User: The target is a DUF3630 family protein from Janthinobacterium.

Target sequence: MFGQPLALGDARITYDSLSPLDLRQSVAALVDDLGEDLLQITCANGDIVDVGWYPAWHAQGRLRVVAVRGQDWEAPVFSAQPEKDPQALLQALRAALASVA

Starting nanobody, numbered sequentially rather than by an antibody scheme: QVQLVESGGGVVQPGRSLRLSCAASGFPVSNTVMGWYRQAPGKQRELVASINSRYGTANYADSVKGRFTISRDNSKNTMYLQMNSLKPEDTAVYYCATEVREGMTPKRYWGQGTQVTVSS

Folding the sequences together gives this model.
Amino acid sequence: MFGQPLALGDARITYDSLSPLDLRQSVAALVDDLGEDLLQITCANGDIVDVGWYPAWHAQGRLRVVAVRGQDWEAPVFSAQPEKDPQALLQALRAALASVA
Amino acid sequence: QVQLVESGGGVVQPGRSLRLSCAASGFPVSNTVMGWYRQAPGKQRELVASINSRYGTANYADSVKGRFTISRDNSKNTMYLQMNSLKPEDTAVYYCATEVREGMTPKRYWGQGTQVTVSS
């Protein structure tokens, strides 16, 4: 993930349209690719780590990284809005994965 | 197969209302992010309104807040844009759009567009 390992253990990537993006580009250059479904990781127990851009397709949106138990998207067990930067995003992803481990 | 078909455009006087419809097939509207874009002659396409799949919130461009309302009717698998207090600046071709996940990557789909013209 962005040239660095992401330890998944027994979790699997459900979808990934985030890794191909050059996050160093401006939001204006990327905005049509910045949707809700950027990355999802599913744990063996069904818990989810999810990354999306909210509001989708709006230049004023933000990345959101959440960890969700029991499909309770309104009460995630982890939530962060990292900067659009590979290091900040990886840090948030690792924290989200740790929260459901 | 995913299809989006817009309807409801037309020519109206300033201050009037129109309701646009986006009939969807090949996916349920309740499970996808959907949005309305518009493109005026000589301008870039701009997002007007969107509705999130996971959180159910609607978002609007500043230029249309308080005048336009996006909604979905799951029984008809259709998204709507209610456009009130229309202005000449709202004149554009209006497109509905969605992203539907196909395998590892979501795909963007567009309708063909419907013309809205606001003039006296």

Every structure and change in binding discussed here is a prediction, not a measurement.

Would you keep or drop A97Y, in the binder's CDR3?

Reply: Keep it; predicted binding improves. Alanine hardly reaches target W57, whereas tyrosine rests against it, and contact between the two large aromatic side chains probably supplies the gain. Binder R108 also gains a salt bridge to target D33, although binder Y37 leaves W57 and binder R54 loses its bonds to target Y15 and E36. A97Y carries forward.

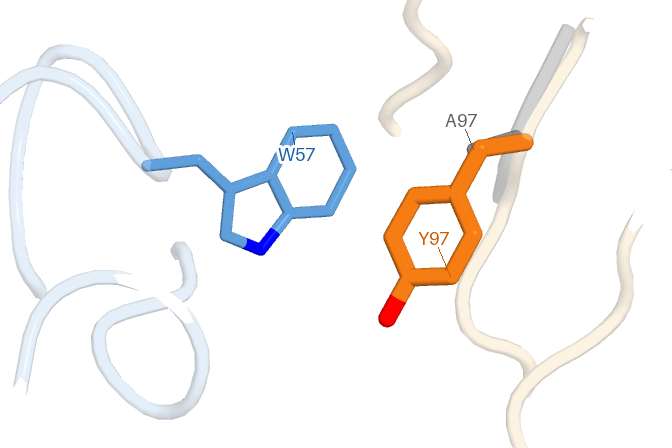
A97Y beside target W57, with the old side chain gray, the new one orange and the target blue. These views use one predicted model apiece and draw its polar contacts as dashes; the discussion ignores those that don't recur across predictions.

User: Is R101W, also in CDR3, predicted to improve on the best design so far?

Reply: No, it is a large step backward. The arginine lies against target Y15, pairs with D37 and hydrogen-bonds to Q40. With tryptophan, no reliable binding pose emerges, which suggests that a bulky neutral ring cannot replace those polar contacts.

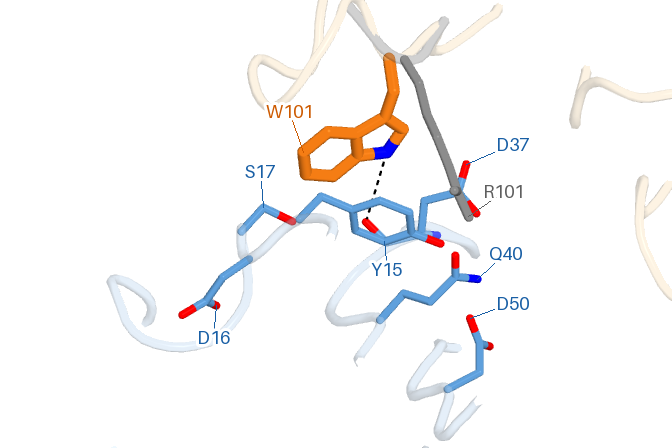
R101W with target Y15, D37, Q40 and D50.

User: If a design with N52Y in CDR2 were built, would it beat the best so far?

Reply: Probably not; it is expected to fall far short. The asparagine only grazes target E36, yet with tyrosine the binder cannot be placed with confidence. There may be too little room for a ring.

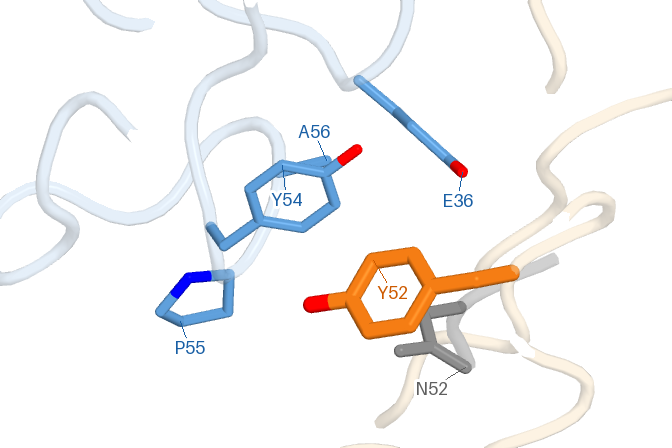
N52Y with target E36, Y54, P55 and A56.

User: Would you keep or drop E99R in CDR3?

Reply: Drop it; modelled binding suffers. The glutamate touches target W57 and hydrogen-bonds to it. Arginine still touches the ring but trades that bond for links to target D33 and the backbone of D32. Binder M104 also loses its backbone bond to target D16, and these losses seem to outweigh the new charge pairing.

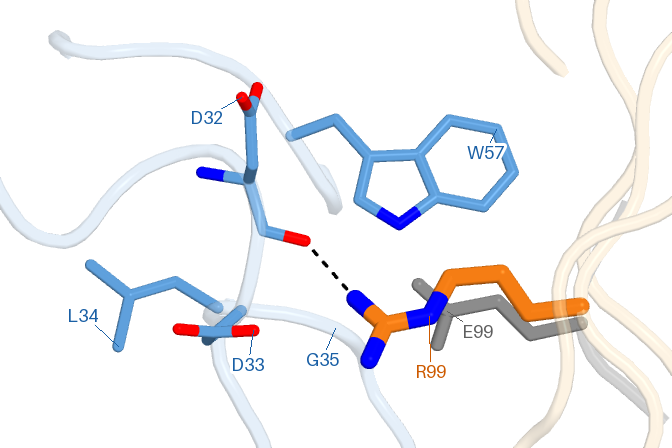
E99R with target D32, D33 and W57.

User: Is Y55I in CDR2 a predicted improvement?

Reply: No, it is roughly equal, so tyrosine stays. Isoleucine gives up a hydrogen bond to the backbone of target W73 and only brushes R64. A new salt bridge between binder R54 and target D37 may compensate.

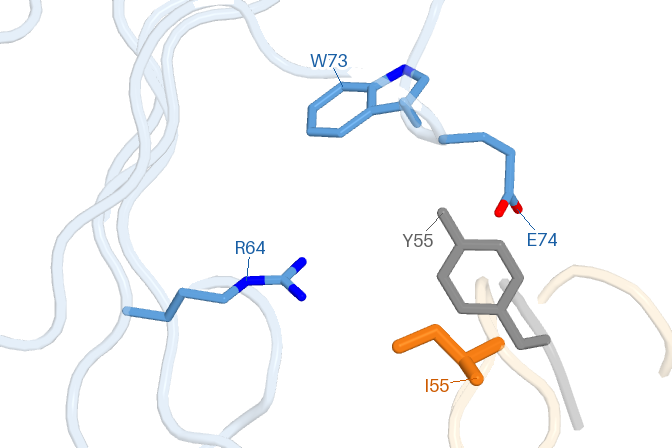
Y55I with target R64, W73 and E74.

User: Would a design with T105K in CDR3 outperform the best so far?

Reply: Probably not; its computed binding is weaker. Threonine skims target Y15 and D16, while lysine skims only Y15 and forms no salt bridge with the aspartate. Such faint contacts do not really explain the decline.

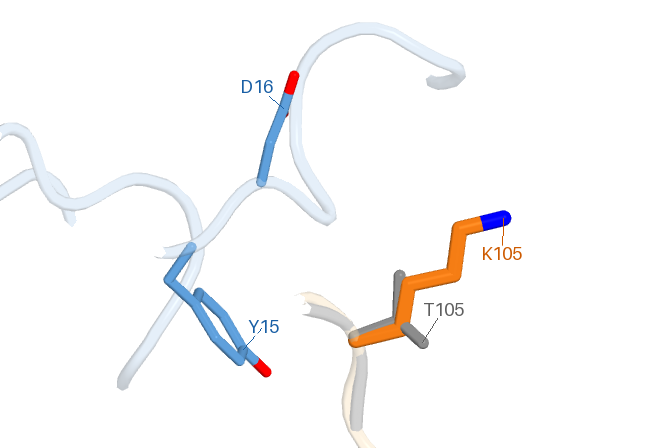
T105K with target Y15 and D16.

User: Should the CDR2 mutation R54V be kept or dropped?

Reply: Drop it; predicted binding weakens. The arginine hydrogen-bonds to target Y54 and leans on W73. Valine makes no lasting contact, presumably because it is too short and has no polar tip.

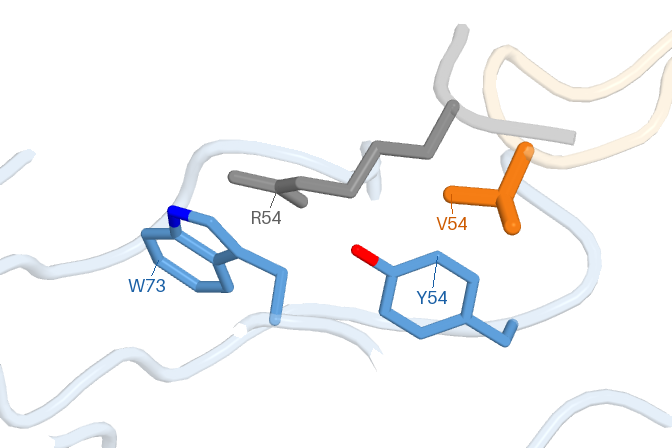
R54V with target Y54 and W73.

User: Is R101L in CDR3 expected to improve on the best design so far?

Reply: No, it is a major setback. Arginine's contacts with target Y15, D37 and Q40 give way to a complex with no dependable pose. Since leucine and tryptophan both fail, hydrophobic contact alone seems insufficient at this partly acidic site.

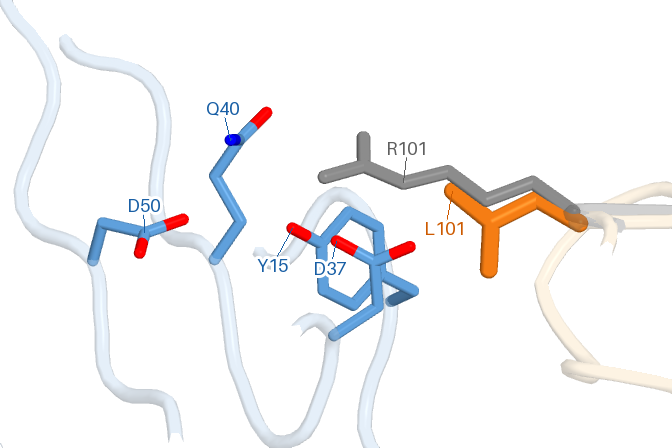
R101L with target Y15, D37, Q40 and D50.

User: If built, would a design with M104D in CDR3 bind better?

Reply: Probably not; it is predicted to be far worse. Methionine lies across target I13 and T14 while its backbone bonds to that of D16. Aspartate leaves the pose uncertain, plausibly because it removes nonpolar packing and brings a negative charge near D16.

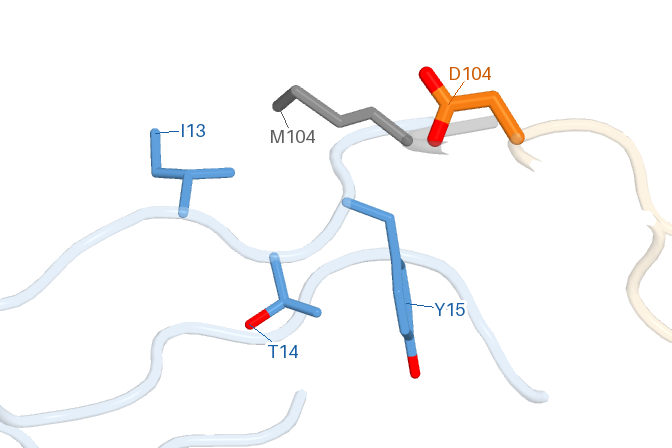
M104D with target I13, T14 and Y15.

User: Would you keep or drop V33K in CDR1?

Reply: Drop it; modelled binding suffers badly. Valine nestles against target E36 and W57, and lysine yields no convincing pose. Although its charge complements E36, the long side chain probably does not fit this space.

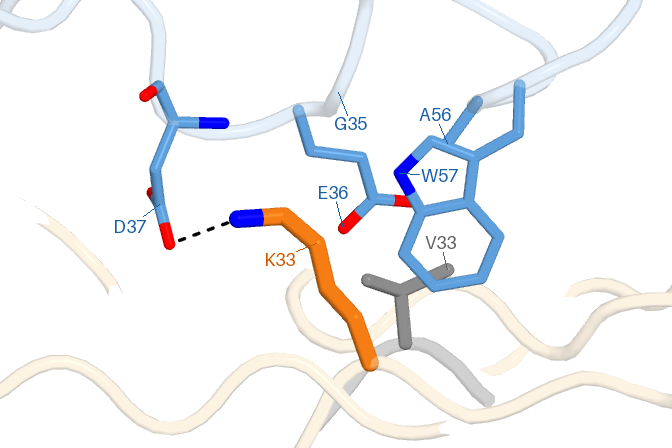
V33K with target E36, D37 and W57.

User: Is T105W in CDR3 predicted to be an improvement?

Reply: No, it is a step backward. Tryptophan presses on target D16, which threonine scarcely reaches, and binder R54 gains salt bridges to target E36 and D37. These added contacts do not explain the loss, but with lysine also worse, the position may prefer a small residue.

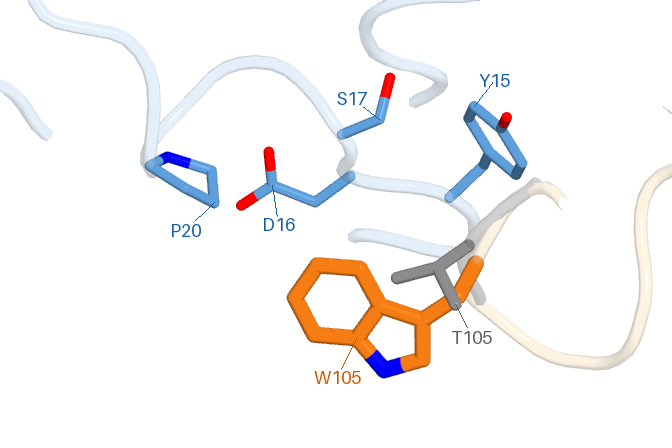
T105W with target Y15, D16, S17 and P20.

User: Would a design with Y97F in CDR3 beat the best so far?

Reply: Probably not; it is expected to fall short. Both rings sit against target W57, but without the hydroxyl, binder E99 loses its hydrogen bond to that tryptophan. New bonds from binder N52 to target E36 and from binder Y55 to the backbone of target E74 do not rescue the design. The hydroxyl may help organize the residues around W57.

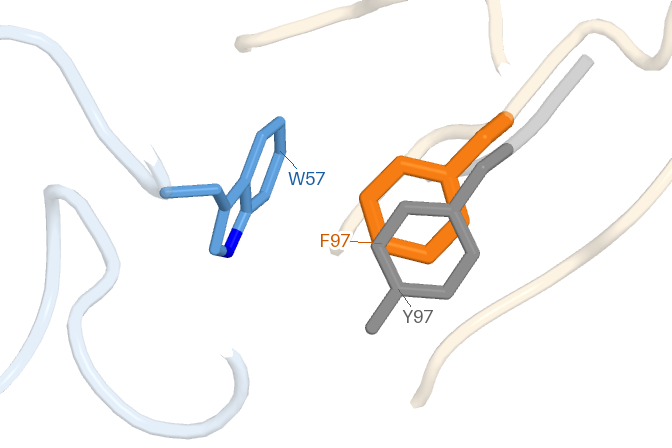
Y97F with target W57.

User: Would you keep or drop N52D in CDR2?

Reply: Keep it; predicted binding improves. Asparagine makes only glancing contact with target E36, and the similarly sized aspartate puts a negative charge near that glutamate. Like charges normally repel, so the contacts do not account for the gain. The best design so far is now A97Y+N52D.

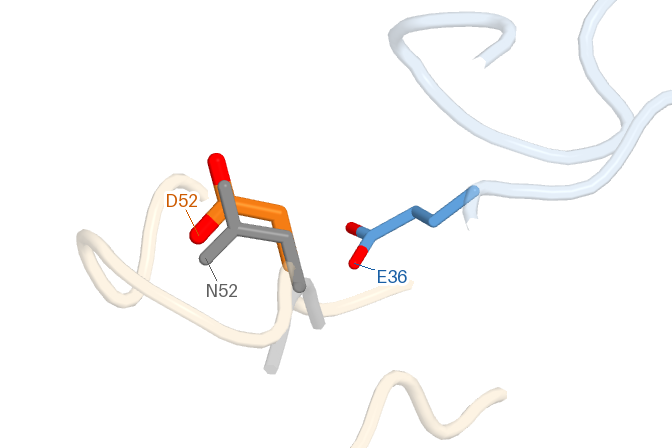
N52D with target E36.

User: Is R108K in CDR3 predicted to improve on that design?

Reply: No, they are about even, so arginine stays. Lysine preserves the salt bridge to target D33 but loses the hydrogen bond to the backbone of D32, while binder M104 shifts from target Y15 to T14. The positive charge appears to be what matters here.

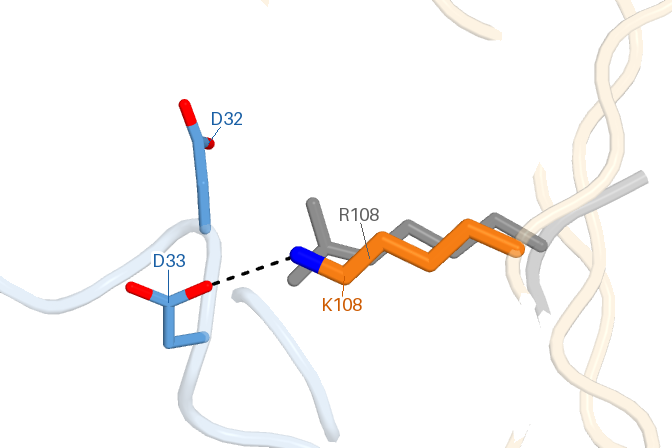
R108K with target D32 and D33.

User: If a design with S50D in CDR2 were built, would it come out ahead?

Reply: Probably not; its computed binding is much weaker. Both serine and aspartate hydrogen-bond to target H58, but the surroundings change. Binder L47 leaves target W57, and binder Y55 leaves target W73 and E74, even as binder D52 and R54 gain contacts. A larger, charged side chain may disturb the fit.

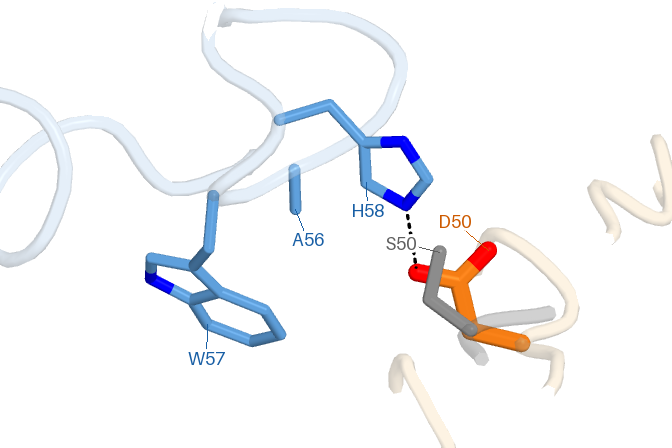
S50D with target A56, W57 and H58.

User: Would you keep or drop S50A, at the same position?

Reply: Drop it; predicted binding falls sharply. Alanine lacks the hydroxyl that bonds to target H58, and no trustworthy pose remains. Together with the aspartate result, this suggests a need for a small, uncharged side chain that can hydrogen-bond.

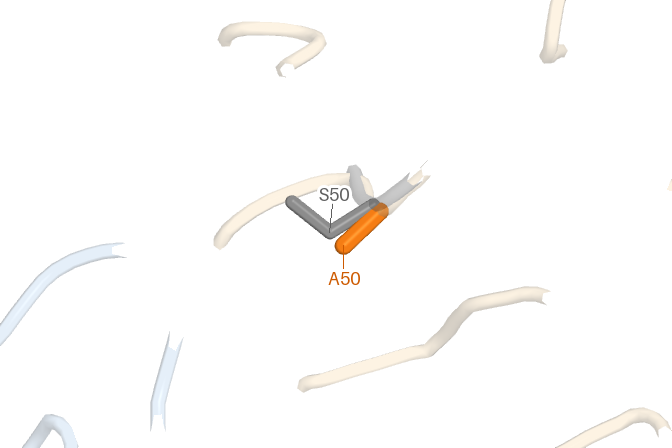
S50A with the old binder laid onto the new pose, where no target residue is near enough to be drawn.

User: Is Y55D in CDR2 expected to improve on the best design so far?

Reply: No, it is roughly equal and is not carried forward. Tyrosine bonds to the backbone of target W73 and rests on E74, whereas aspartate has no stable contact. Binder R54 picks up a salt bridge to target E74. As isoleucine is also tolerated, the tyrosine's contacts seem replaceable.

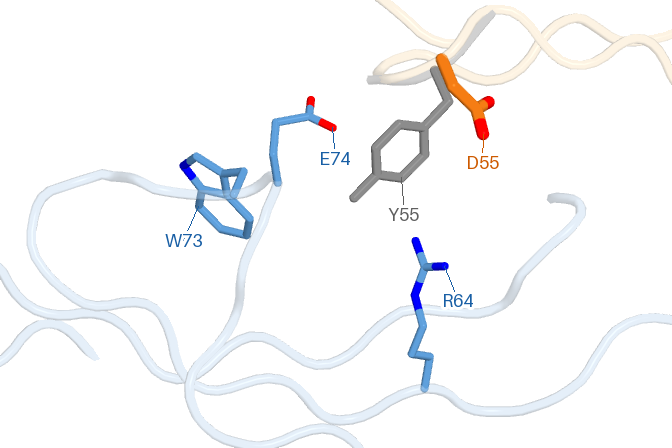
Y55D with target R64, W73 and E74.

User: Would a design with N59M in CDR2 bind better than the best so far?

Reply: Probably not; it is predicted to trail by a wide margin. Methionine touches target P55 and H58, as asparagine does. However, binder Y55 loses its contacts with target W73 and E74, and binder R108 its bond to the backbone of target D32. The longer side chain may shift how the whole binder sits.

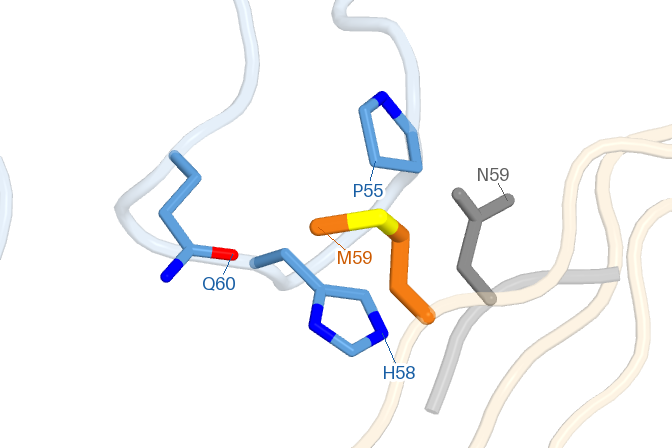
N59M with target P55, H58 and Q60.

User: Should the CDR2 mutation S53G be kept or dropped?

Reply: Keep it; modelled binding improves. Glycine gives up serine's side-chain hydrogen bond to target E36 but retains the backbone one. Binder R54 adds a backbone bond to target E36 and a salt bridge to D37, and binder D52 settles against target Y54. Glycine's flexibility may let the loop fit this acidic patch better, even though binder Y55 lets go of target W73 and E74, and binder M104 of target Y15.

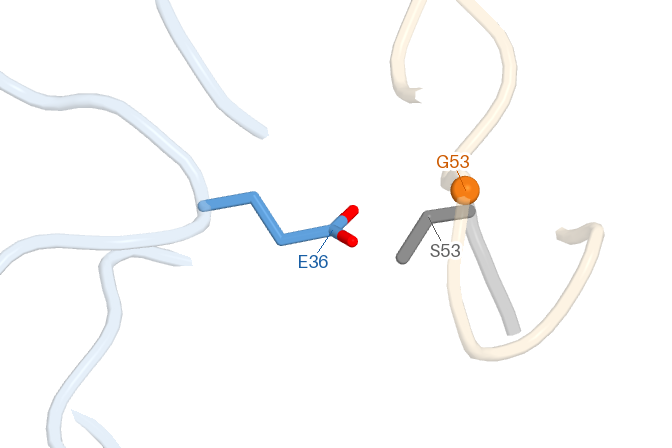
S53G with target E36.

User: Which design is best overall?

Reply: A97Y+N52D+S53G is predicted to bind far better than the starting nanobody, with moderate confidence in its modelled interface.

Final sequence: QVQLVESGGGVVQPGRSLRLSCAASGFPVSNTVMGWYRQAPGKQRELVASIDGRYGTANYADSVKGRFTISRDNSKNTMYLQMNSLKPEDTAVYYCYTEVREGMTPKRYWGQGTQVTVSS

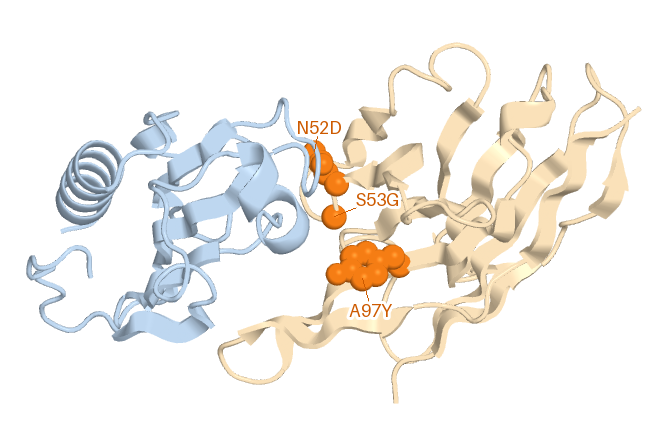
The final complex, with the target pale blue, the binder pale orange and the side chains changed by A97Y+N52D+S53G as orange spheres.

User: What does this target want from a binder?

Reply: The predictions favor a close fit around target W57 and H58. On the binder, that means tyrosine at 97, glutamate at 99, a compact valine at 33, serine's small hydroxyl at 50 and asparagine at 59. Along target I13 to D16, they favor the nonpolar packing of binder M104.

They also favor positive charge at particular binder positions near the target's acidic loop and helix: arginine at 101 and 54, and arginine or lysine at 108. Beside target E36, the binder does best with aspartate at 52, for unclear reasons, and glycine at 53. Binder position 55 is comparatively tolerant.

The changes to avoid in the binder are hydrophobic replacements at 54, 59 or 101, bulk at 52 or 105, negative charge at 50 or 104, positive charge at 33 or 99, and loss of the hydroxyl at 50 or 97.